# Side-chain replacements in an antibody against an anti-sigma factor antagonist

The target is a bacterial anti-sigma factor antagonist: MASNFTITFEKGIVKIDLPSRLDATNTEGLQNDLKQFIGKKVEKLVFIATNLEYISSAGLRVIIFAKQKIGVDAHIFLIGASDAILNVVKMSGLDNFMTIQDSF

The starting antibody Fv, numbered sequentially along its heavy (H:) and light (L:) chains, is: VH: EVQLVESGGGLVQPGGSLRLSCVASGFTFSNYSMNWVRQAPGKGLEWLSYINRKGDKIYYADSVKGRFTISRDNAKNSMYLQMNSLRAEDTAVYYCVRSLFYPGLGGLLPIFDSWGQGTLVTVSS VL: DIVMTQSPLSLPVTPGEPASISCRSSQSLENRVLIFLDWYLQKPGQSPQLLIYLADLQASGVPDRFSGSGSGTDFTLKISRVEAEDVGVYYCMQSKKLPTFGQGTRLEIK

Structure prediction before any mutation:
């Protein structure tokens, strides 16, 4: 059990508390935890990034995985991301499909 | 379920025009970019055009640029392809295709996750 | 334009055996964050369907026996155990620039 993600699901809202790093060392664990929501009606996917200091290509791919597998019509939120994280997200184009906010 | 239904295919003479339609259901159409992809009989796939969610960013393959016009009407959950100056090499099955993401820096990221059943266009004298 | 070259173009396989399809691009498909390579399957008489995106991520509903790998200009789709339903034409596609497809690999049961 390498995964240490806090994930909640209430009233169609999946909230994921991201740790300080999201990279190849922990993305498989997050992906596996997210599989439990496949087939459920998810209206919002909320990534809490207030503690997030680093995101790799593997981390970005987990966000894409979540959209593709869990919630084609789900609204994706990125909460509390630093400028460094936002720059990486913008380079991938994912900012066009997310609501970027300081708080949820 | 996601559904994309093309219509408007048929037989047309070289130099003629044809308008294809694609009606979407099962998802929030206005949140997605859309594409046309074609396949000539017995041949491979050729991407033709992209239109973003609002319809204000549009790309074309060189093979159709200036002759084909993509458009969308989000109120009707519909996308269109106006095809002018048709040639024999435009004979193909035309697919309506949803793309998952909008282009970012350094890439398009279309990820064609839903395809219609296609509509046949035959250009023959 | 980025040219996509697949090999082999025809791939006869015995059911239960593995299969591997190669795709090579004329330019790197990476930027600093992502790899812009997807795989599609067109079964006989059907529309194409997404199998693999971003080089190695399985699309929704795709069996685990399908896997993708590669980087730079060289990419591979593997089927660990071919089943009769896997018959069709496999296409790689790049999306780093305006999308272009490989010419297709026809997988057949021999």

All structures and effects described here come from a structural model, so they are plausible predictions that no experiment has checked.

## 1. H:R98L and H:Y102G

Two CDR-H3 replacements, H:R98L and H:Y102G, are together expected to enhance affinity and are kept. Target residues carry no prefix: H:R98 only grazes the target's V72, whereas leucine packs against it, joined by H:V2 and H:F27. A nonpolar side chain probably suits this valine better than a charged one.

Glycine gives up the tyrosine's packing on N96 and just brushes F97. Elsewhere, H:Y32 gains a hydrogen bond to K67, and L:V33 leaves S92. Neither replacement can be credited alone.

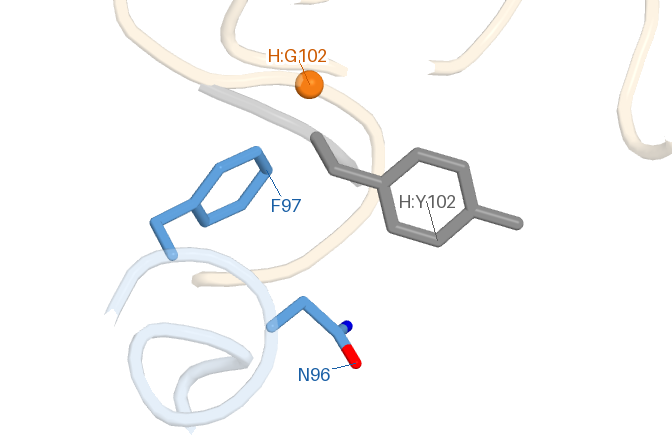
H:Y102G near N96 and F97, with the old side chain in gray, the new one in orange and target residues in blue. Here and below, any dashes link polar atoms that lie close in one sampled model; the discussion ignores those that don't recur across predictions.

## 2. H:D113E and L:L57V

Combining H:D113E in CDR-H3 with L:L57V in CDR-L2 is expected to reduce affinity relative to the best design so far. Glutamate keeps the hydrogen bond to Q68 and adds packing there. The shorter valine, however, loses the leucine's hold on R61 and F65, while L:L34 and L:L54 also lose contacts with R61. New hydrogen bonds to D73 and G93 apparently do not make up for the looser fit around this arginine.

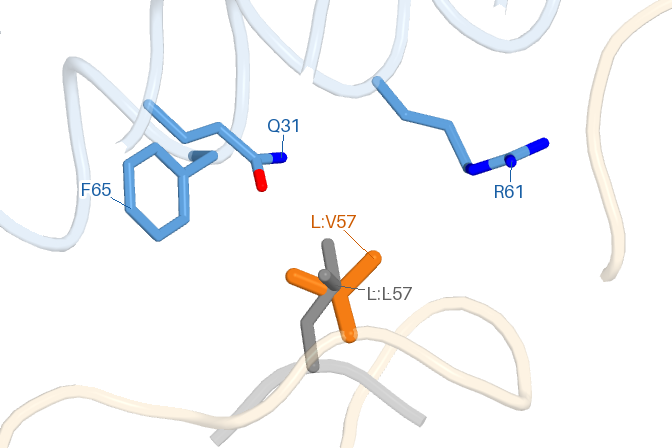
L:L57V with target residues Q31, R61 and F65.

## 3. H:G102I and L:D56G

With H:G102I and L:D56G, affinity is expected to fall sharply. The model cannot place this antibody reliably, so only the old contacts offer clues. L:D56 in CDR-L2 forms a salt bridge with R61, which glycine cannot supply. Isoleucine adds a branched side chain near F97 and restricts a flexible point in CDR-H3. Either change could be responsible.

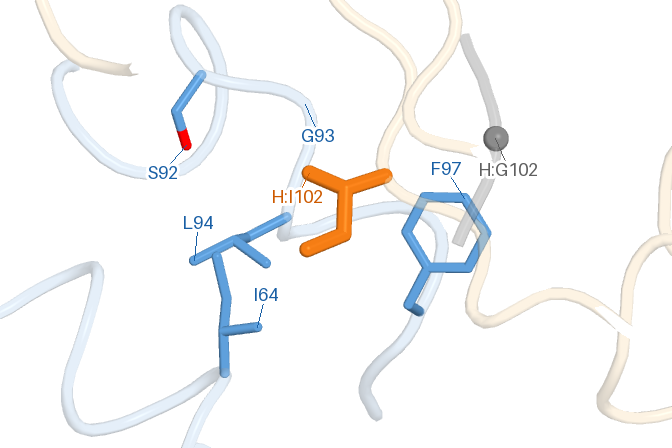
H:G102I laid onto the earlier design's pose, with I64, S92, G93, L94 and F97.

## 4. H:L98T and L:Y53E

The pair H:L98T and L:Y53E is expected to reduce affinity greatly, and it yields no dependable binding arrangement. In the best design so far, H:L98 rests on V72, and the framework residue L:Y53 lies against I64 and Q68 on a target helix. Threonine is smaller and more polar than leucine, and glutamate puts a charge where a ring meets isoleucine. Both plausibly weaken nonpolar packing.

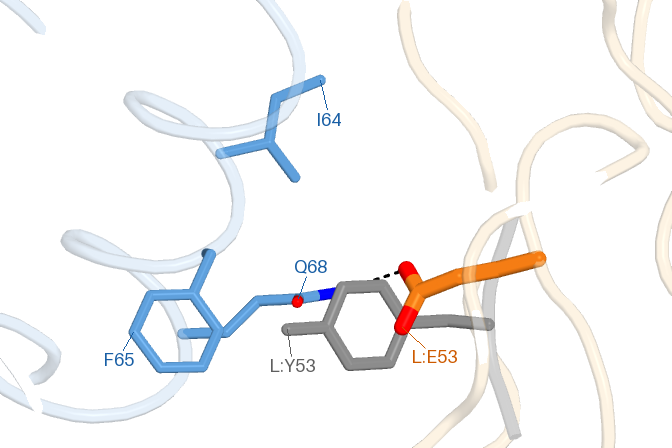
L:Y53E with target residues I64, F65 and Q68.

## 5. H:L108F

An expected gain in affinity follows from H:L108F in CDR-H3, and this design becomes the best so far. Neither leucine nor phenylalanine touches the target consistently, and the only new contact is between L:V33 and S57. The contacts do not explain the gain, though the ring may help support the loop's shape.

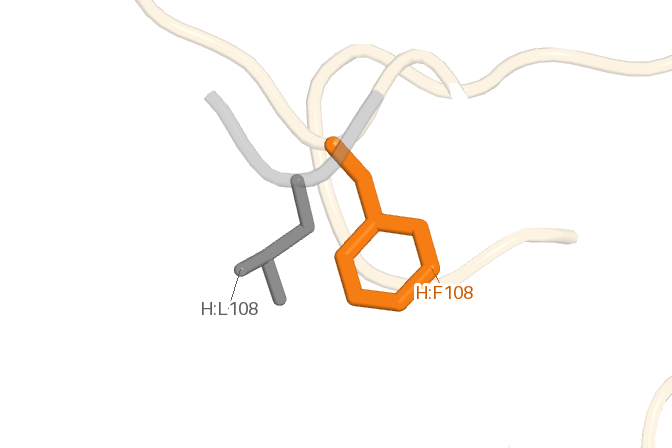
H:L108F, with no target residue close enough to be drawn.

## 6. H:I111N

H:I111N, also in CDR-H3, is expected to reduce affinity. Isoleucine lightly touches I64 and Q68, while asparagine brushes only Q68. L:L54 gains packing on R61, but L:L50 loses it on Q68. A polar amide may fit poorly beside I64, which suggests that even a residue with little direct contact can help maintain a nonpolar environment.

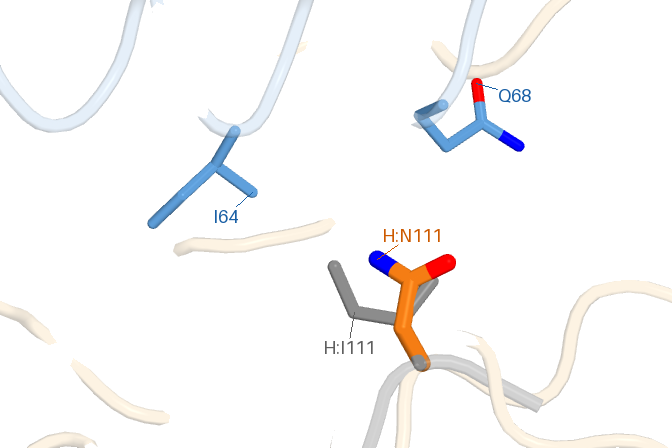
H:I111N with target residues I64 and Q68.

## 7. L:V33T and L:L57T

Introducing threonine twice, through L:V33T in CDR-L1 and L:L57T in CDR-L2, is expected to lower affinity. At L:33, threonine resembles valine in shape and still packs on S57. At L:57, it loses the contacts with R61 and F65 and forms no lasting new ones. As in design 2, a short, branched side chain seems unable to reach the helix, although the added polarity at L:33 may also count.

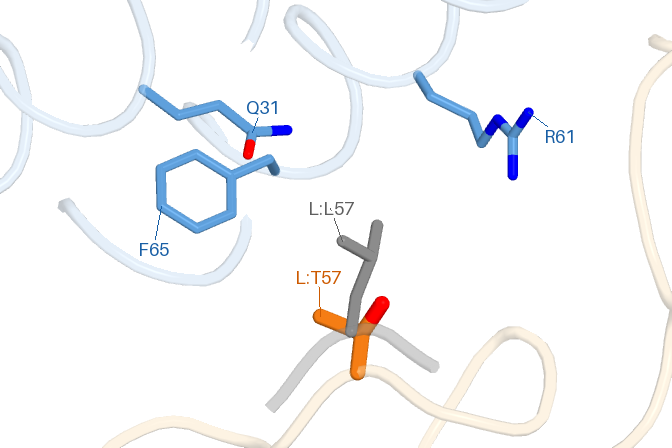
L:L57T with target residues Q31, R61 and F65.

## 8. L:A59I

A large reduction in affinity is expected from L:A59I alone. This CDR-L2 alanine sits at the edge of contact with Q68 and K69. Isoleucine packs on Q68, but H:D113 loses its hydrogen bond to that residue and L:L50 loses its packing there. L:V33 also shifts from S57 to L60, and the H:T28 backbone bonds to D73. The added bulk probably displaces better partners of Q68, so a new contact can cost more than it brings.

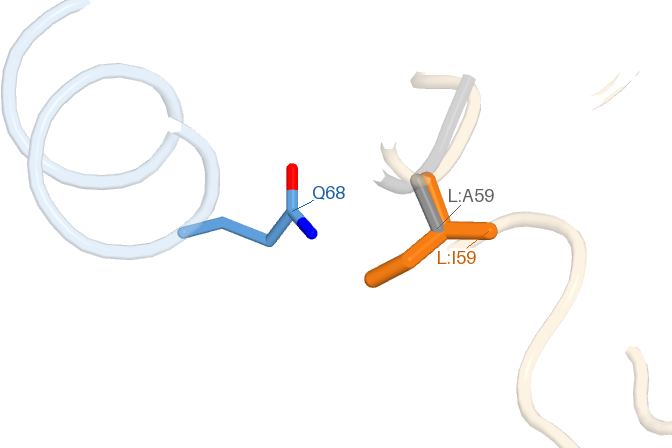
L:A59I beside the target's Q68.

## 9. H:L105P and H:D113Y

Making H:L105P and H:D113Y in CDR-H3 is expected to enhance affinity, and both are carried forward. Proline gives up the leucine's packing and backbone hydrogen bond with S92, and only skims K90, M91 and G93. Tyrosine trades the aspartate's hydrogen bond to Q68 for packing on the target loop at G71 and V72.

Meanwhile, L:V33 moves from S57 onto L60, M91 and S92, and L:L34 leaves R61. Better nonpolar packing, perhaps helped by a stiffer CDR-H3, may outweigh the lost hydrogen bonds.

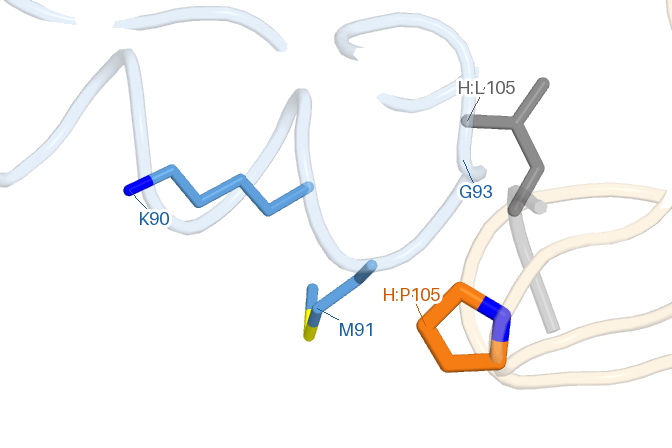
H:L105P near K90, M91 and G93, with the old binder laid onto the new pose.

## 10. H:F101Y and L:L57A

Affinity is expected to drop steeply with H:F101Y and L:L57A, and the model finds no convincing placement for the antibody. In the best design so far, H:F101 of CDR-H3 nestles among I64, K67, L94 and F97. Tyrosine would bring a hydroxyl into this largely nonpolar pocket, possibly without a hydrogen-bond partner. Alanine also removes most of the side chain that packs on R61, so the cause remains unresolved.

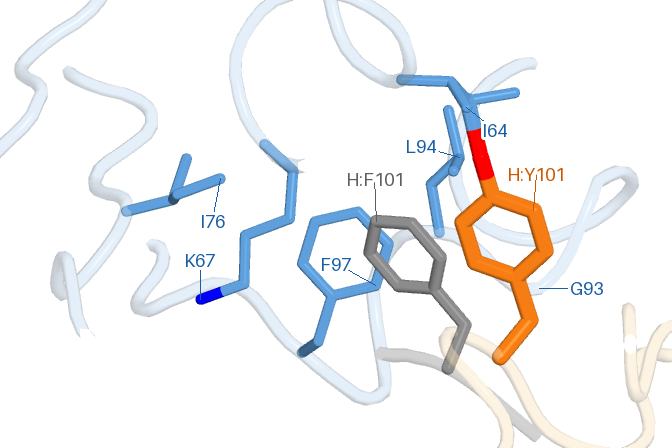
H:F101Y with I64, K67, I76, G93, L94 and F97.

## 11. H:F101L and H:L109W

H:F101L with H:L109W is expected to reduce affinity severely. No trustworthy complex emerges. Leucine is nonpolar, but may fill the pocket less completely than the flat ring of H:F101. Nearby in CDR-H3, H:L109 lies just within reach of I64, S92 and L94, where tryptophan may be too large. The pair could leave a gap in one place and crowd another.

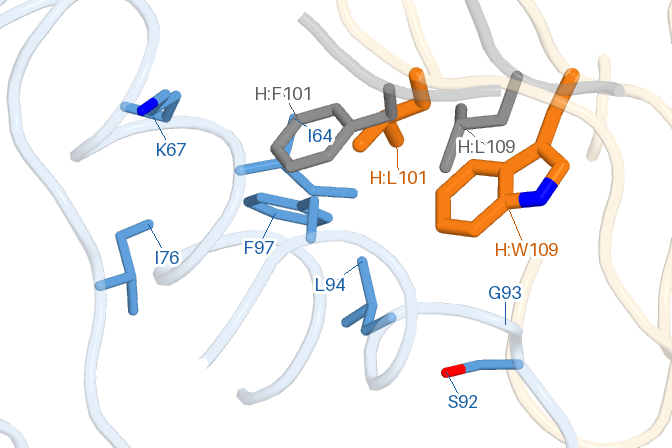
H:F101L and H:L109W with I64, K67, I76, S92, G93, L94 and F97.

## 12. H:Y50H and L:L57Y

Replacing two residues through H:Y50H in CDR-H2 and L:L57Y in CDR-L2 is expected to weaken affinity substantially. Tyrosine at L:57 keeps the packing on R61, reaches F65 and forms a hydrogen bond to Q31. Histidine loses the faint contact of H:Y50 with F97, and H:L98 comes away from V72. These changes do not readily account for so large a penalty. H:Y50 may support the binding loops, or the larger L:57 may shift the antibody.

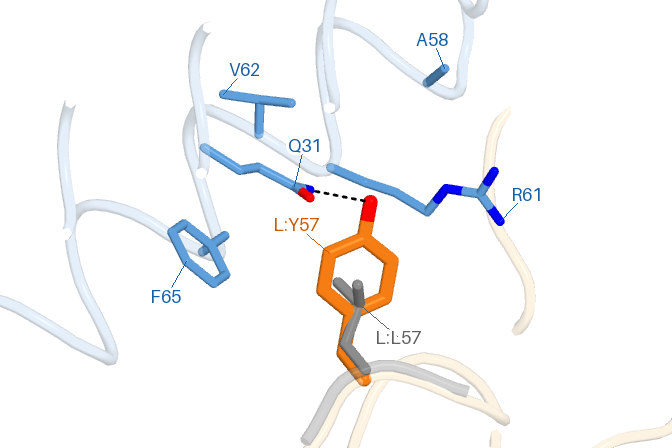
L:L57Y with target residues Q31, A58, R61, V62 and F65.

## 13. H:Y32S and H:R53D

Together, H:Y32S in CDR-H1 and H:R53D in CDR-H2 are expected to raise affinity, giving a new best design so far. Neither new side chain has a persistent target contact. Serine gives up the tyrosine's packing and hydrogen bonds with K67 and V72, and aspartate drops a marginal contact with N96.

H:T28 now forms backbone and side-chain hydrogen bonds to D73, and H:L100 packs on V72, although H:V2, L:L50 and L:Y53 each lose some packing. Removing the ring may let the target loop settle against other partners. The charge reversal could also help near the target's lysines.

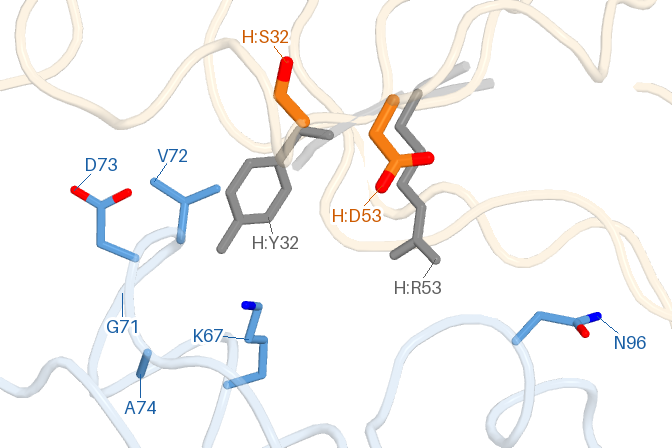
H:Y32S and H:R53D with K67, G71, V72, D73, A74 and N96.

## 14. H:Y50H and H:L100R

When H:Y50H is paired with H:L100R in CDR-H3, the expected result is a major loss of affinity. H:L100 packs on K67, Q68 and V72. Arginine retains packing on Q68 and V72 and forms hydrogen bonds with Q68, but places its positive charge close to K67. New backbone bonds to N96 and K69 come with the loss of contacts from H:Y113 to V72 and from L:S60 to Q68.

Charge repulsion is a plausible cause. However, histidine again loses the light touch on F97, and its presence in design 12 makes it suspect too.

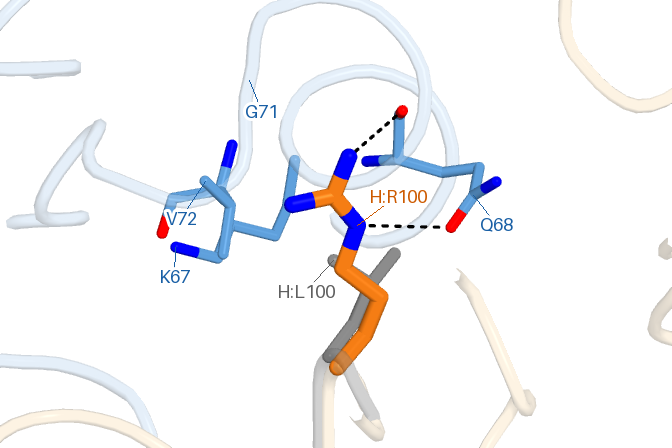
H:L100R with target residues K67, Q68, G71 and V72.

## 15. L:Y53G and L:D56N

L:Y53G and L:D56N are expected to reduce affinity considerably. Glycine removes the ring that covers I64 and Q68, and neutral asparagine turns the salt bridge with R61 into a hydrogen bond. L:L54 loses packing on R61, H:T28 loses its side-chain bond to D73, and L:S60 trades its bond to Q68 for packing on K69. Losing both packing and charge pairing probably loosens the light chain's grip on the helix.

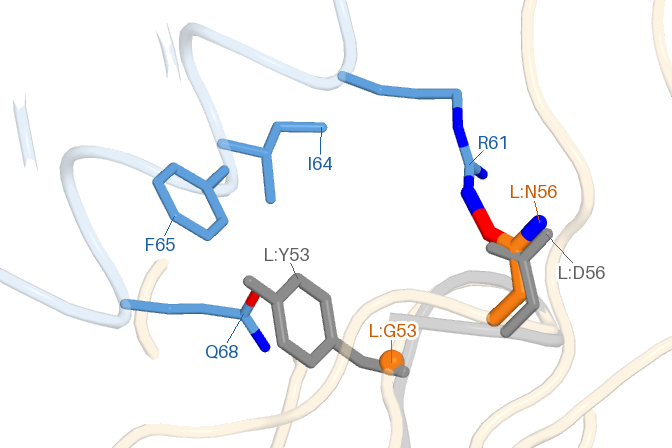
L:Y53G and L:D56N with R61, I64, F65 and Q68.

## What the target favors

Design 13 is the best overall, with a confidently modelled interface and much higher expected affinity than the starting antibody. It carries H:Y32S, H:R53D, H:R98L, H:Y102G, H:L105P, H:L108F and H:D113Y, with the light chain unchanged.

Its sequence is: VH: EVQLVESGGGLVQPGGSLRLSCVASGFTFSNSSMNWVRQAPGKGLEWLSYINDKGDKIYYADSVKGRFTISRDNAKNSMYLQMNSLRAEDTAVYYCVLSLFGPGPGGFLPIFYSWGQGTLVTVSS VL: DIVMTQSPLSLPVTPGEPASISCRSSQSLENRVLIFLDWYLQKPGQSPQLLIYLADLQASGVPDRFSGSGSGTDFTLKISRVEAEDVGVYYCMQSKKLPTFGQGTRLEIK

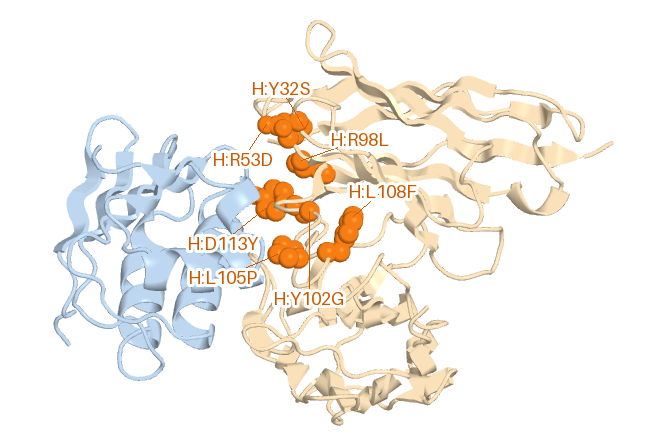
The final complex, with the target in pale blue, the binder in pale orange and side chains that differ from the start as orange spheres.

The predictions favor nonpolar cover for V72, supplied by H:F27, H:L98, H:L100 and H:Y113, with H:T28 hydrogen bonding to the adjacent D73. They favor phenylalanine at H:101 in the pocket formed by I64, K67, L94 and F97. On the light chain, the helix from R61 to Q68 suits an acidic L:D56 opposite R61, leucines at L:54 and L:57, and an aromatic L:Y53 over I64 and Q68. L:R32, L:V33 and L:L34 extend the packing to M91 and S92.

Single replacements argue for phenylalanine at H:108 and against bulk at L:59 or a polar side chain at H:111. Paired replacements argue, less certainly, against shortening L:57, neutralizing L:56, removing the L:53 ring, placing histidine at H:50 or bringing positive charge near K67. Overall, the predictions favor well-fitted nonpolar packing and an intact salt bridge to R61 over simply adding hydrogen bonds.